# Mutations in a nanobody designed against the exodeoxyribonuclease 7 small subunit

The starting design was a 114-residue nanobody (VHH) directed at the small subunit of exodeoxyribonuclease 7 from Corynebacterium nuruki. All structures and binding effects described here were computed, not measured.

Target sequence: MTEPTQQQTFRPLDDLSYEQARDELVEVVKILELGQMSLDESLRYWERGEELAAYCGRYLDGASKKVEEALARRDGEGQGREQGPEQGQA

Starting design: QVQLVESGGGLVQVGGSLRLSCVVSGSIFDISTVGWYRQAPGKRREMVADIYSGGSTNYAGSVKGRFTISRDNAKKTSYLQMNNVKPEDTGVYYCRLGPTDNYWGQGTQVTVSS

This is the structural model for those sequences.
């Protein structure tokens, strides 16, 4: 007998919004902290938590790079950043 | 010990409404996703709706706009409001505590008649 529908308990990470992934990660961590599950269950939760954390990290890293790029452009524009003056200060 | 008890199933006419309840014993409810799944005879159990403890929701495309999942953490209860029901909504409805499939209720039968 095949077990029905167990795949539906973990959605593909690509289908999650960041907020859904964060909400699930918080739940997984809290459930693991309770320590009231079998070794097999704990390993499944831990593995899912690692996937979620990696997903959230990649999402935030992308957002951080966009902020850094925007700030770099602002410094170039807002400080009169032509190449001459800033090169002389470095 | 975690127990989930579904209720509110029954016979409903096409286009009608029905509200299912899932009462969960235990504080794990407050930190868990609640899912509603359904299974028609001879078919796989399929996801209907999920609600995370943080409030995020997700719906199967076949029920989006017709069903609404909610939760009341004080009562440790999740609700599935089924509106504008169709014959294909017939099946046994189960609630589940996630994110894994380790905690399931026994199911409640919903039968949509014309």
């Amino acid at each position: 007998m095949t077990e029905p529908t167990q795949q539906q308990t973990f959605r593909p990470l690509d289908d999650l919004s960041y907020e859904q992934a964060r909400d699930e990660l918080v739940e997984v961590v809290k459930i693991l902290e309770l320590g009231q599950m079998s070794l097999d269950e704990s390993l499944r939760y831990w593995e899912r938590g690692e996937e979620l954390a990696a997903y959230c990290g990649r999402y935030l890293d992308g957002a951080s790079k966009k902020v850094e790029e925007a700030l770099a452009r602002r410094d170039g524009e807002g400080q009169g950043r032509e190449q001459g003056p800033e090169q002389g200060q470095a | 010990q975690v127990q989930l008890v579904e209720s509110g199933g029954g016979l409903v006419q096409v286009g009608g409404s029905l509200r299912l309840s899932c009462v969960v014993s235990g504080s794990i409810f407050d930190i868990s996703t609640v899912g509603w799944y359904r299974q028609a005879p001879g078919k796989r159990r399929e996801m209907v709706a999920d609600i995370y403890s943080g409030g995020s929701t997700n719906y199967a495309g076949s029920v989006k706009g017709r069903f609404t999942i909610s939760r009341d953490n004080a009562k440790k209860t999740s609700y599935l409001q089924m509106n504008n029901v169709k014959p294909e909504d017939t099946g046994v409805y189960y609630c589940r505590l996630g994110p894994t499939d380790n905690y399931w209720g026994q199911g409640t039968q919903v039968t949509v008649s014309s």

Residues are numbered sequentially along each chain, not by an antibody scheme. The binder's CDR2 lay across an acidic helical face of the target spanning Gln20 to Glu27 and reached the target's loop residue Arg11. CDR1 touched the target's Glu27, Lys30, Ile31 and Leu34, while CDR3 met its Thr9, Phe10, Glu24, Val28 and Tyr45. Each trial mutated the current lead, initially this design.

Trial 1. Carrying S53Y+N58E, the binder was predicted to attach less firmly. In CDR2, Ser53 had hydrogen-bonded to the target's Glu27 through both backbone and side chain, while Asn58 only grazed the target's Arg11 and Gln20. The variant could not be placed reliably. A tyrosine ring may have been too large for the serine's position, although the two mutations could not be separated.

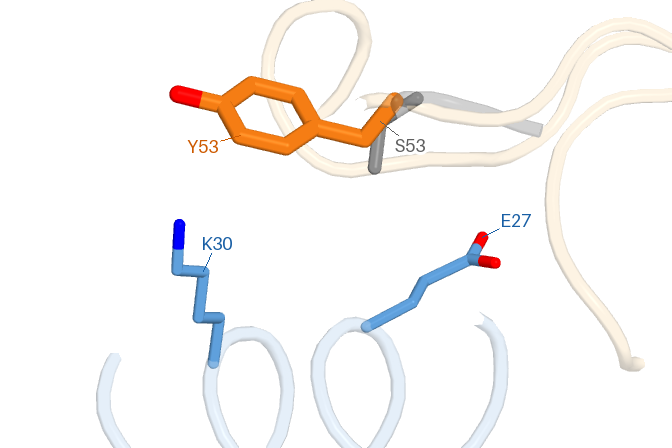
S53Y beside target Glu27 and Lys30, with the old side chain gray, the new one orange and target residues blue. Each close-up shows one of several predicted models, with close polar atoms joined by dashes; the text follows the consensus of the predictions, so the two can differ.

Trial 2. Bearing the T33P+Y52P substitutions, the binder was expected to bind less strongly. Its Thr33 (CDR1) had made backbone and side-chain hydrogen bonds to the target's Glu27. Its Tyr52 (CDR2) had hydrogen-bonded to the target's Arg11 and rested on Gln20, Asp23, Glu24 and Glu27. No dependable pose emerged, plausibly because proline offers neither a backbone NH nor a broad ring.

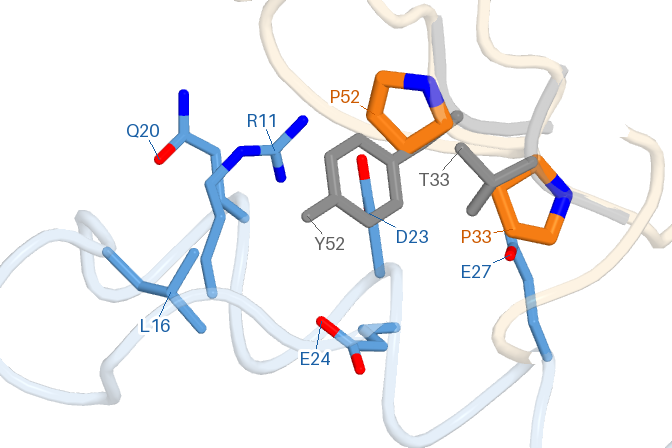
Y52P and T33P, overlaid on the earlier pose, with target Arg11, Gln20 and Glu27.

Trial 3. The Y52W+D101L variant was predicted to bind less avidly than the current lead. Tryptophan kept an aromatic ring at position 52 but lacked the hydroxyl suited to the target's Arg11. Leucine replaced Asp101, a CDR3 residue lying against the target's Thr9. The resulting placement was uncertain, and either added bulk or lost polarity could have been responsible.

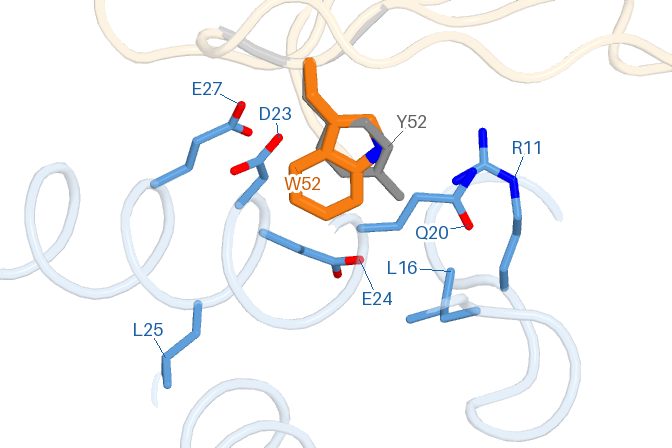
Y52W, overlaid on the earlier pose, with target Arg11, Asp23 and Glu24.

Trial 4. With Y52L+N102M, the binder's predicted engagement was impaired. Its Asn102, in CDR3, had made no consistent contact, so suspicion fell mainly on Tyr52. Leucine can neither hydrogen-bond to the target's Arg11 nor cover the helix with a flat ring. The complex was too poorly defined to confirm this explanation.

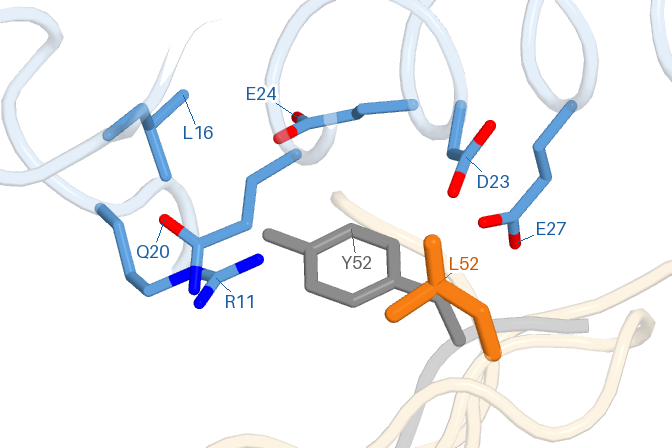
Y52L with target Arg11, Gln20, Asp23 and Glu24.

Trial 5. Carrying D50E+P99A, the binder was predicted to hold the target less firmly. Its Asp50 (CDR2) had formed a salt bridge with the target's Arg11, and its Pro99 (CDR3) had nestled against the target's Phe10, Glu24, Val28 and Tyr45. No clear binding mode remained. Glutamate kept the charge but lengthened its reach, while alanine gave up packing surface and probably loop rigidity.

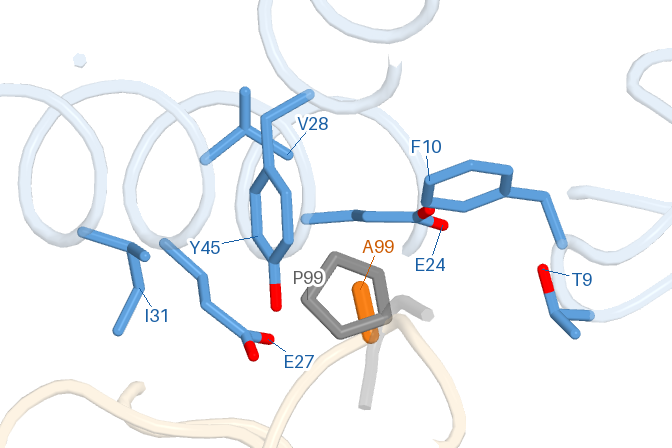
P99A with target Phe10, Glu24, Val28 and Tyr45.

Trial 6. Bearing Y52N+S53Q, the binder showed weaker computed binding and no settled orientation. Both new CDR2 side chains could form hydrogen bonds, but asparagine is much smaller than the tyrosine that had spanned the target's helix, and glutamine is longer than the serine beside the target's Glu27. Polarity alone apparently could not substitute for shape.

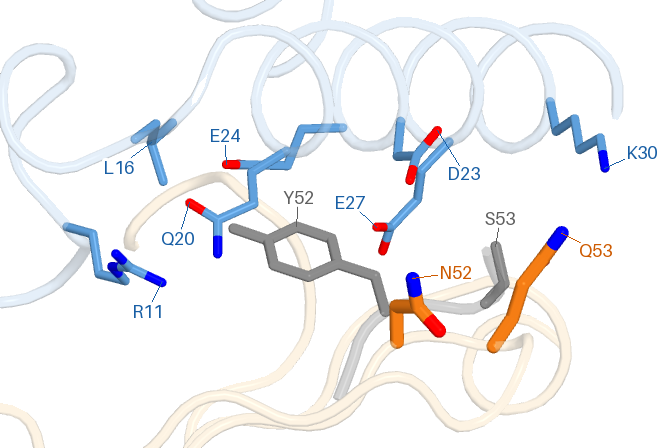
Y52N and S53Q with target Arg11, Asp23, Glu24 and Glu27.

Trial 7. The T100S+N102G variant was expected to bind less avidly than the current lead. In CDR3, Thr100 had packed against the target's Phe10 and Tyr45 and hydrogen-bonded to the latter. Serine kept the hydroxyl but dropped a methyl group, and glycine may have loosened the loop. The variant's own contacts could not be established.

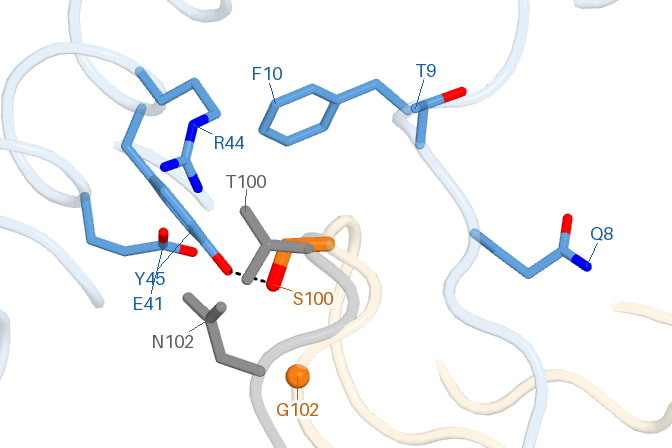
T100S and N102G with target Gln8, Phe10 and Tyr45.

Trial 8. When the binder took on I31L+D50P, its modelled engagement was impaired. Its Ile31, in CDR1, had leaned on the target's Lys30, Ile31 and Leu34. Leucine preserved hydrophobicity with different branching, whereas proline removed the charge facing the target's Arg11 and may have distorted the strand at the base of CDR2. No trustworthy pose was obtained.

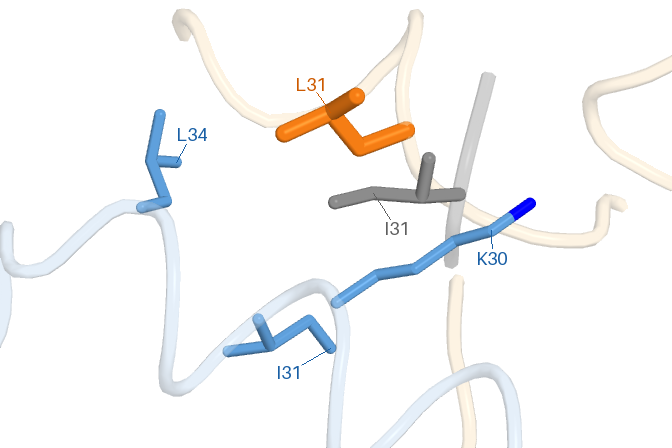
Binder mutation I31L with target Lys30, Ile31 and Leu34.

Trial 9. Carrying I31L+T100V, the binder was predicted to attach less firmly. Valine matches threonine in shape but lacks the hydroxyl that had suited the target's Tyr45. The docking was again ambiguous. Since I31L had also appeared in the preceding trial, leucine's fit against the target's hydrophobic patch was an equally possible cause.

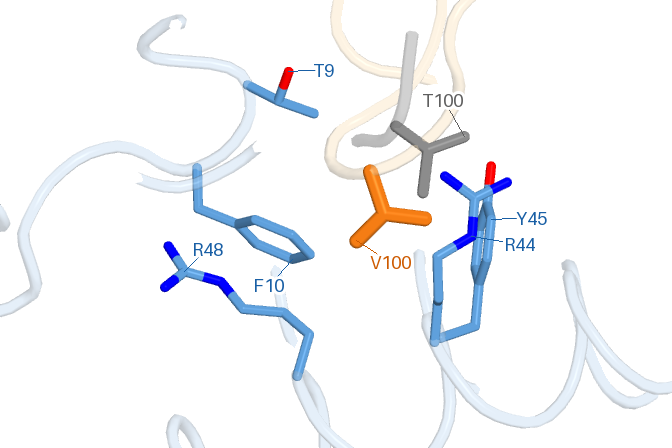
T100V with target Thr9, Phe10 and Tyr45.

Trial 10. Bearing I31R+T100F, the binder was expected to bind less strongly. Arginine brought a positive charge to a position facing the target's Lys30, Ile31 and Leu34. Phenylalanine put a large ring where threonine had met the target's Phe10 and Tyr45. Repulsion or crowding might explain the result, but no reliable geometry was available to check.

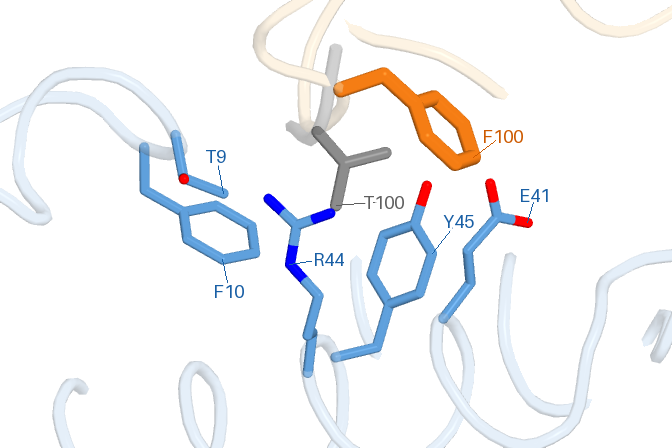
T100F with target Phe10, Arg44 and Tyr45.

Trial 11. The D50G+D101T variant was predicted to bind less avidly than the current lead. Glycine removed the side chain that had paired with the target's Arg11 and supplied nothing in its place. Threonine changed the charge and shape next to the target's Thr9. The binder's position became indeterminate, leaving each mutation's share unknown.

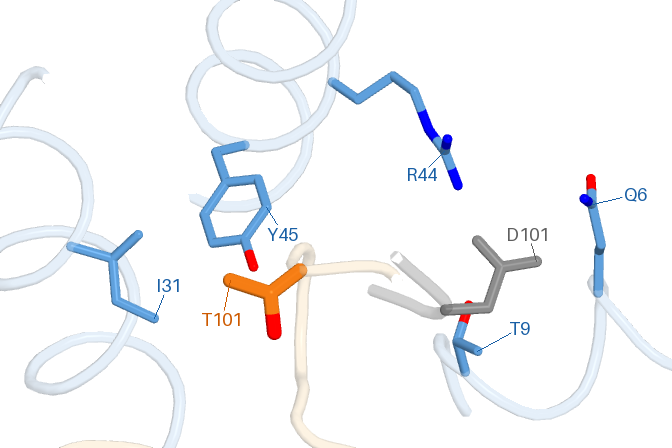
D101T, overlaid on the earlier pose, with target Thr9 and Tyr45.

Trial 12. With P99D+Y103W, predicted engagement was impaired and the pose was unresolved. The binder's Tyr103, at the end of CDR3, had no persistent contact. The likelier cause was aspartate at position 99, which would put a negative charge among the target's Phe10, Val28 and Tyr45 and near its acidic Glu24.

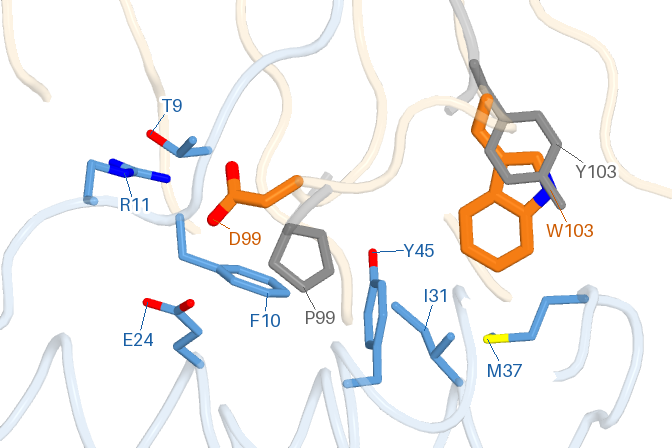
P99D and Y103W with target Phe10, Glu24 and Tyr45.

Trial 13. Carrying T33S+N58D, the binder was predicted to attach more firmly, and it became the current lead. Where Asn58 had only brushed the target, Asp58 formed a salt bridge with its Arg11 and packed against its Gln20. Ser33 kept the backbone hydrogen bond to the target's Glu27 but lost the side-chain one. The binder's Ser56 and Thr100 also gained packing on the target's Glu19 and Gln8, respectively. The new charge pair was a plausible source of the gain. Glutamate at position 58 had accompanied a decline in trial 1, perhaps because of its length or because of S53Y.

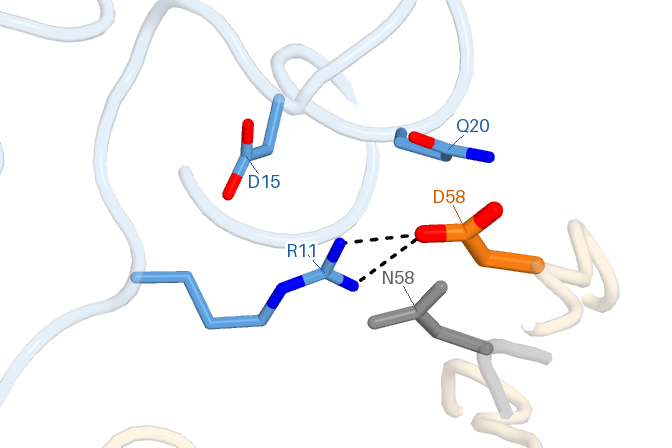
N58D with target Arg11, Asp15 and Gln20.

Trial 14. Bearing S32R+S33V, the binder was predicted to bind far more strongly, and both mutations were carried forward. In CDR1, Ser32 had scarcely reached the target's Glu27 and Ile31, whereas Arg32 packed on that isoleucine and hydrogen-bonded to the target's Tyr45. Arginine's long chain and charged tip may suit such a mixed surface. Val33 retained the backbone bond to the target's Glu27, suggesting that a hydroxyl was unnecessary there. Elsewhere, the binder's Asp101 gained packing and a hydrogen bond to the backbone of the target's Thr9, while its Tyr52 lost the bond to the target's Arg11.

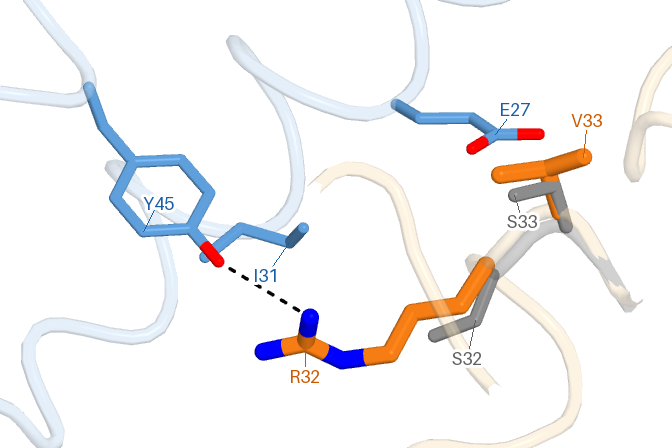
S32R and S33V with target Glu27, Ile31 and Tyr45.

Trial 15. The D50N+N102L variant was expected to bind more avidly than the current lead, which it replaced. Leu102 packed against the target's Gln8, which asparagine had only skimmed. Asn50 gave up the salt bridge to the target's Arg11 and made only marginal contact, a loss perhaps tolerable because Asp58 now paired with that arginine. The binder's Tyr52 regained its hydrogen bond to the target's Arg11, and its Ile28 (CDR1) began packing on the target's Leu34. Neither mutation could be credited alone.

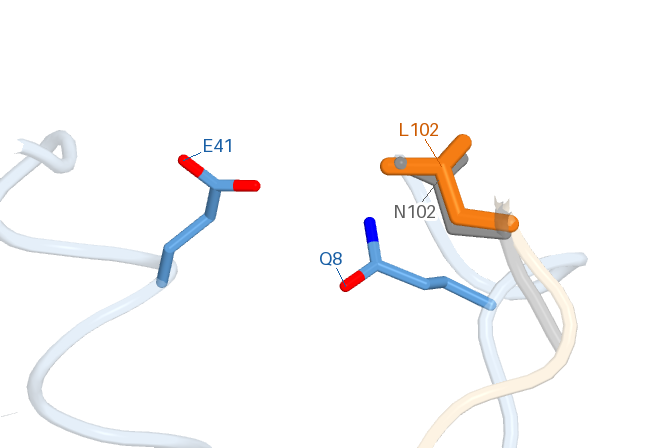
N102L with target Gln8 and Glu41.

Trial 16. When the binder took on S56P+T100I, its predicted engagement was severely impaired. In CDR2, Ser56 had made backbone and side-chain hydrogen bonds to the target's Asp23 and touched Glu19 and Gln20. Proline can donate neither bond. The binder's Thr100 had fitted against the target's Gln8, Phe10 and Tyr45, where isoleucine may have been a poorer match. No credible pose was found.

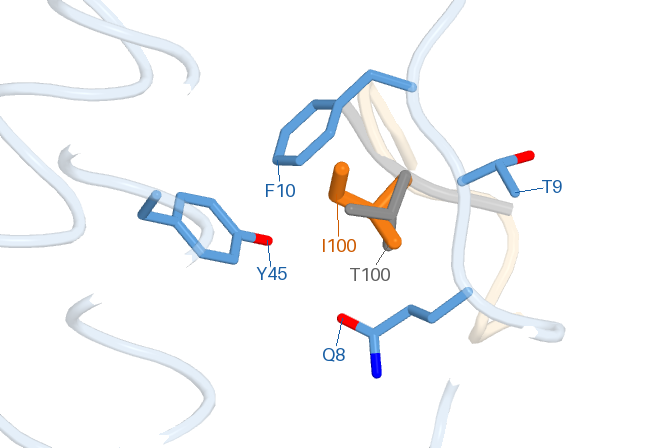
T100I, overlaid on the earlier pose, with target Gln8, Phe10 and Tyr45.

Trial 17. Carrying I31Y+D58L, the binder was expected to attach far less firmly. Leucine could not maintain the salt bridge from Asp58 to the target's Arg11, and with position 50 now neutral, neither site offered a countercharge. Tyrosine may also have fitted poorly where isoleucine had met the target's Lys30 and Ile31. The modelled complex had no well-defined arrangement.

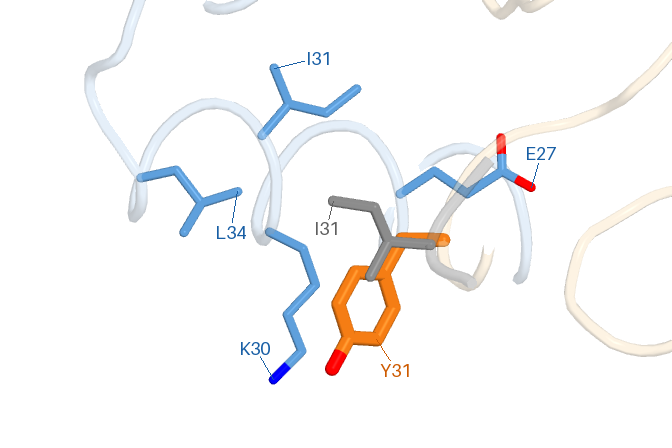
Binder mutation I31Y with target Lys30, Ile31 and Leu34.

Trial 18. Bearing I28R+S53L, the binder showed much weaker computed binding and could not be positioned with confidence. Arginine replaced the hydrophobic residue resting on the target's Leu34, and leucine removed the hydroxyl bonded to the target's Glu27. Together with trials 1 and 6, this suggested that position 53 needed a small hydrogen-bond donor.

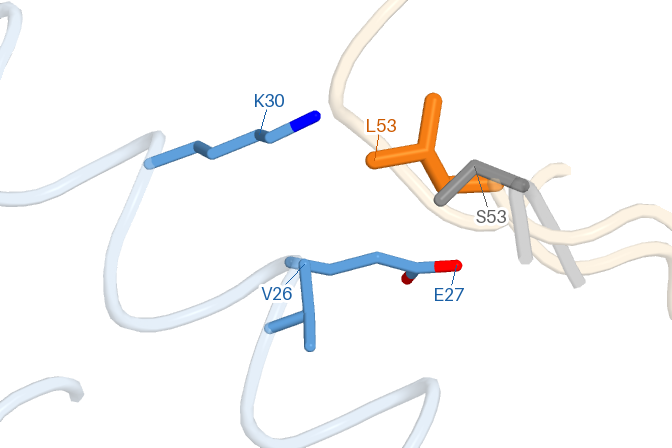
S53L with target Val26, Glu27 and Lys30.

Trial 19. The N50D+P99G variant was predicted to bind far less avidly than the current lead. The binder's Pro99 had packed against the target's Phe10, Glu24, Ile31 and Tyr45, and glycine removed both its ring and its rigidity. Aspartate at position 50 had been present in earlier leads with well-defined poses, so glycine was the likelier reason that this variant lacked one.

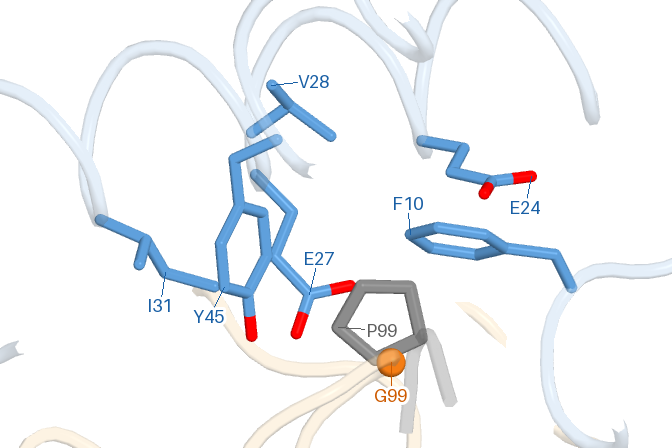
P99G with target Phe10, Glu24, Ile31 and Tyr45.

The best design overall came from trial 15 and differed from the start by S32R+T33V+D50N+N58D+N102L. Its interface was modelled with confidence, and its predicted binding was far stronger than that of the starting design.

Final design: QVQLVESGGGLVQVGGSLRLSCVVSGSIFDIRVVGWYRQAPGKRREMVANIYSGGSTDYAGSVKGRFTISRDNAKKTSYLQMNNVKPEDTGVYYCRLGPTDLYWGQGTQVTVSS

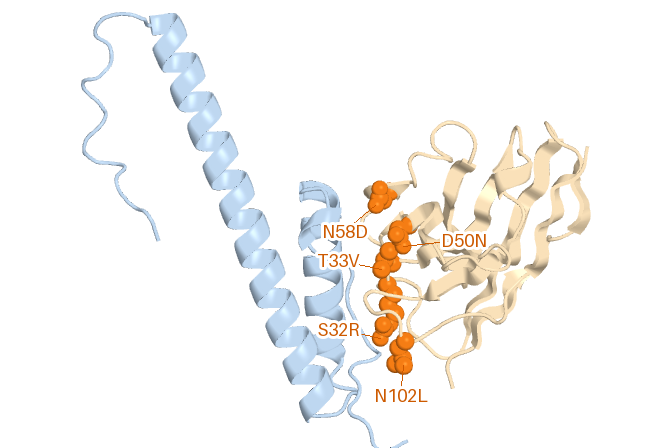
The final complex, with the target pale blue, the binder pale orange and side chains that differ from the start as orange spheres.

Because mutations were always made in pairs, preferences at single positions remained inferences. Along the target's acidic helix, the predictions favored small hydrogen-bond donors, with binder Ser53 at target Glu27 and binder Ser56 at target Asp23. Binder position 33 appeared to need a free backbone NH for the same glutamate, and valine served well there. The target's Arg11 was best met by the binder's Asp58 and Tyr52, whose ring also covered the helix, with neutral Asn50 alongside.

At the target's Lys30, Ile31 and Leu34, the predictions favored isoleucines at binder positions 28 and 31, together with Arg32. That arginine kept its packing in the final model, though not its hydrogen bond to the target's Tyr45. Around the target's Phe10 and Tyr45, they favored the compact binder residues Pro99 and Thr100, followed by Asp101 hydrogen-bonded to target Thr9 and Leu102 packed on target Gln8. They argued against replacing the binder's Ile31, Tyr52, Pro99 or Thr100, enlarging its Ser53, placing proline at positions 33, 50, 52 or 56, or leaving the target's Arg11 without an acidic partner.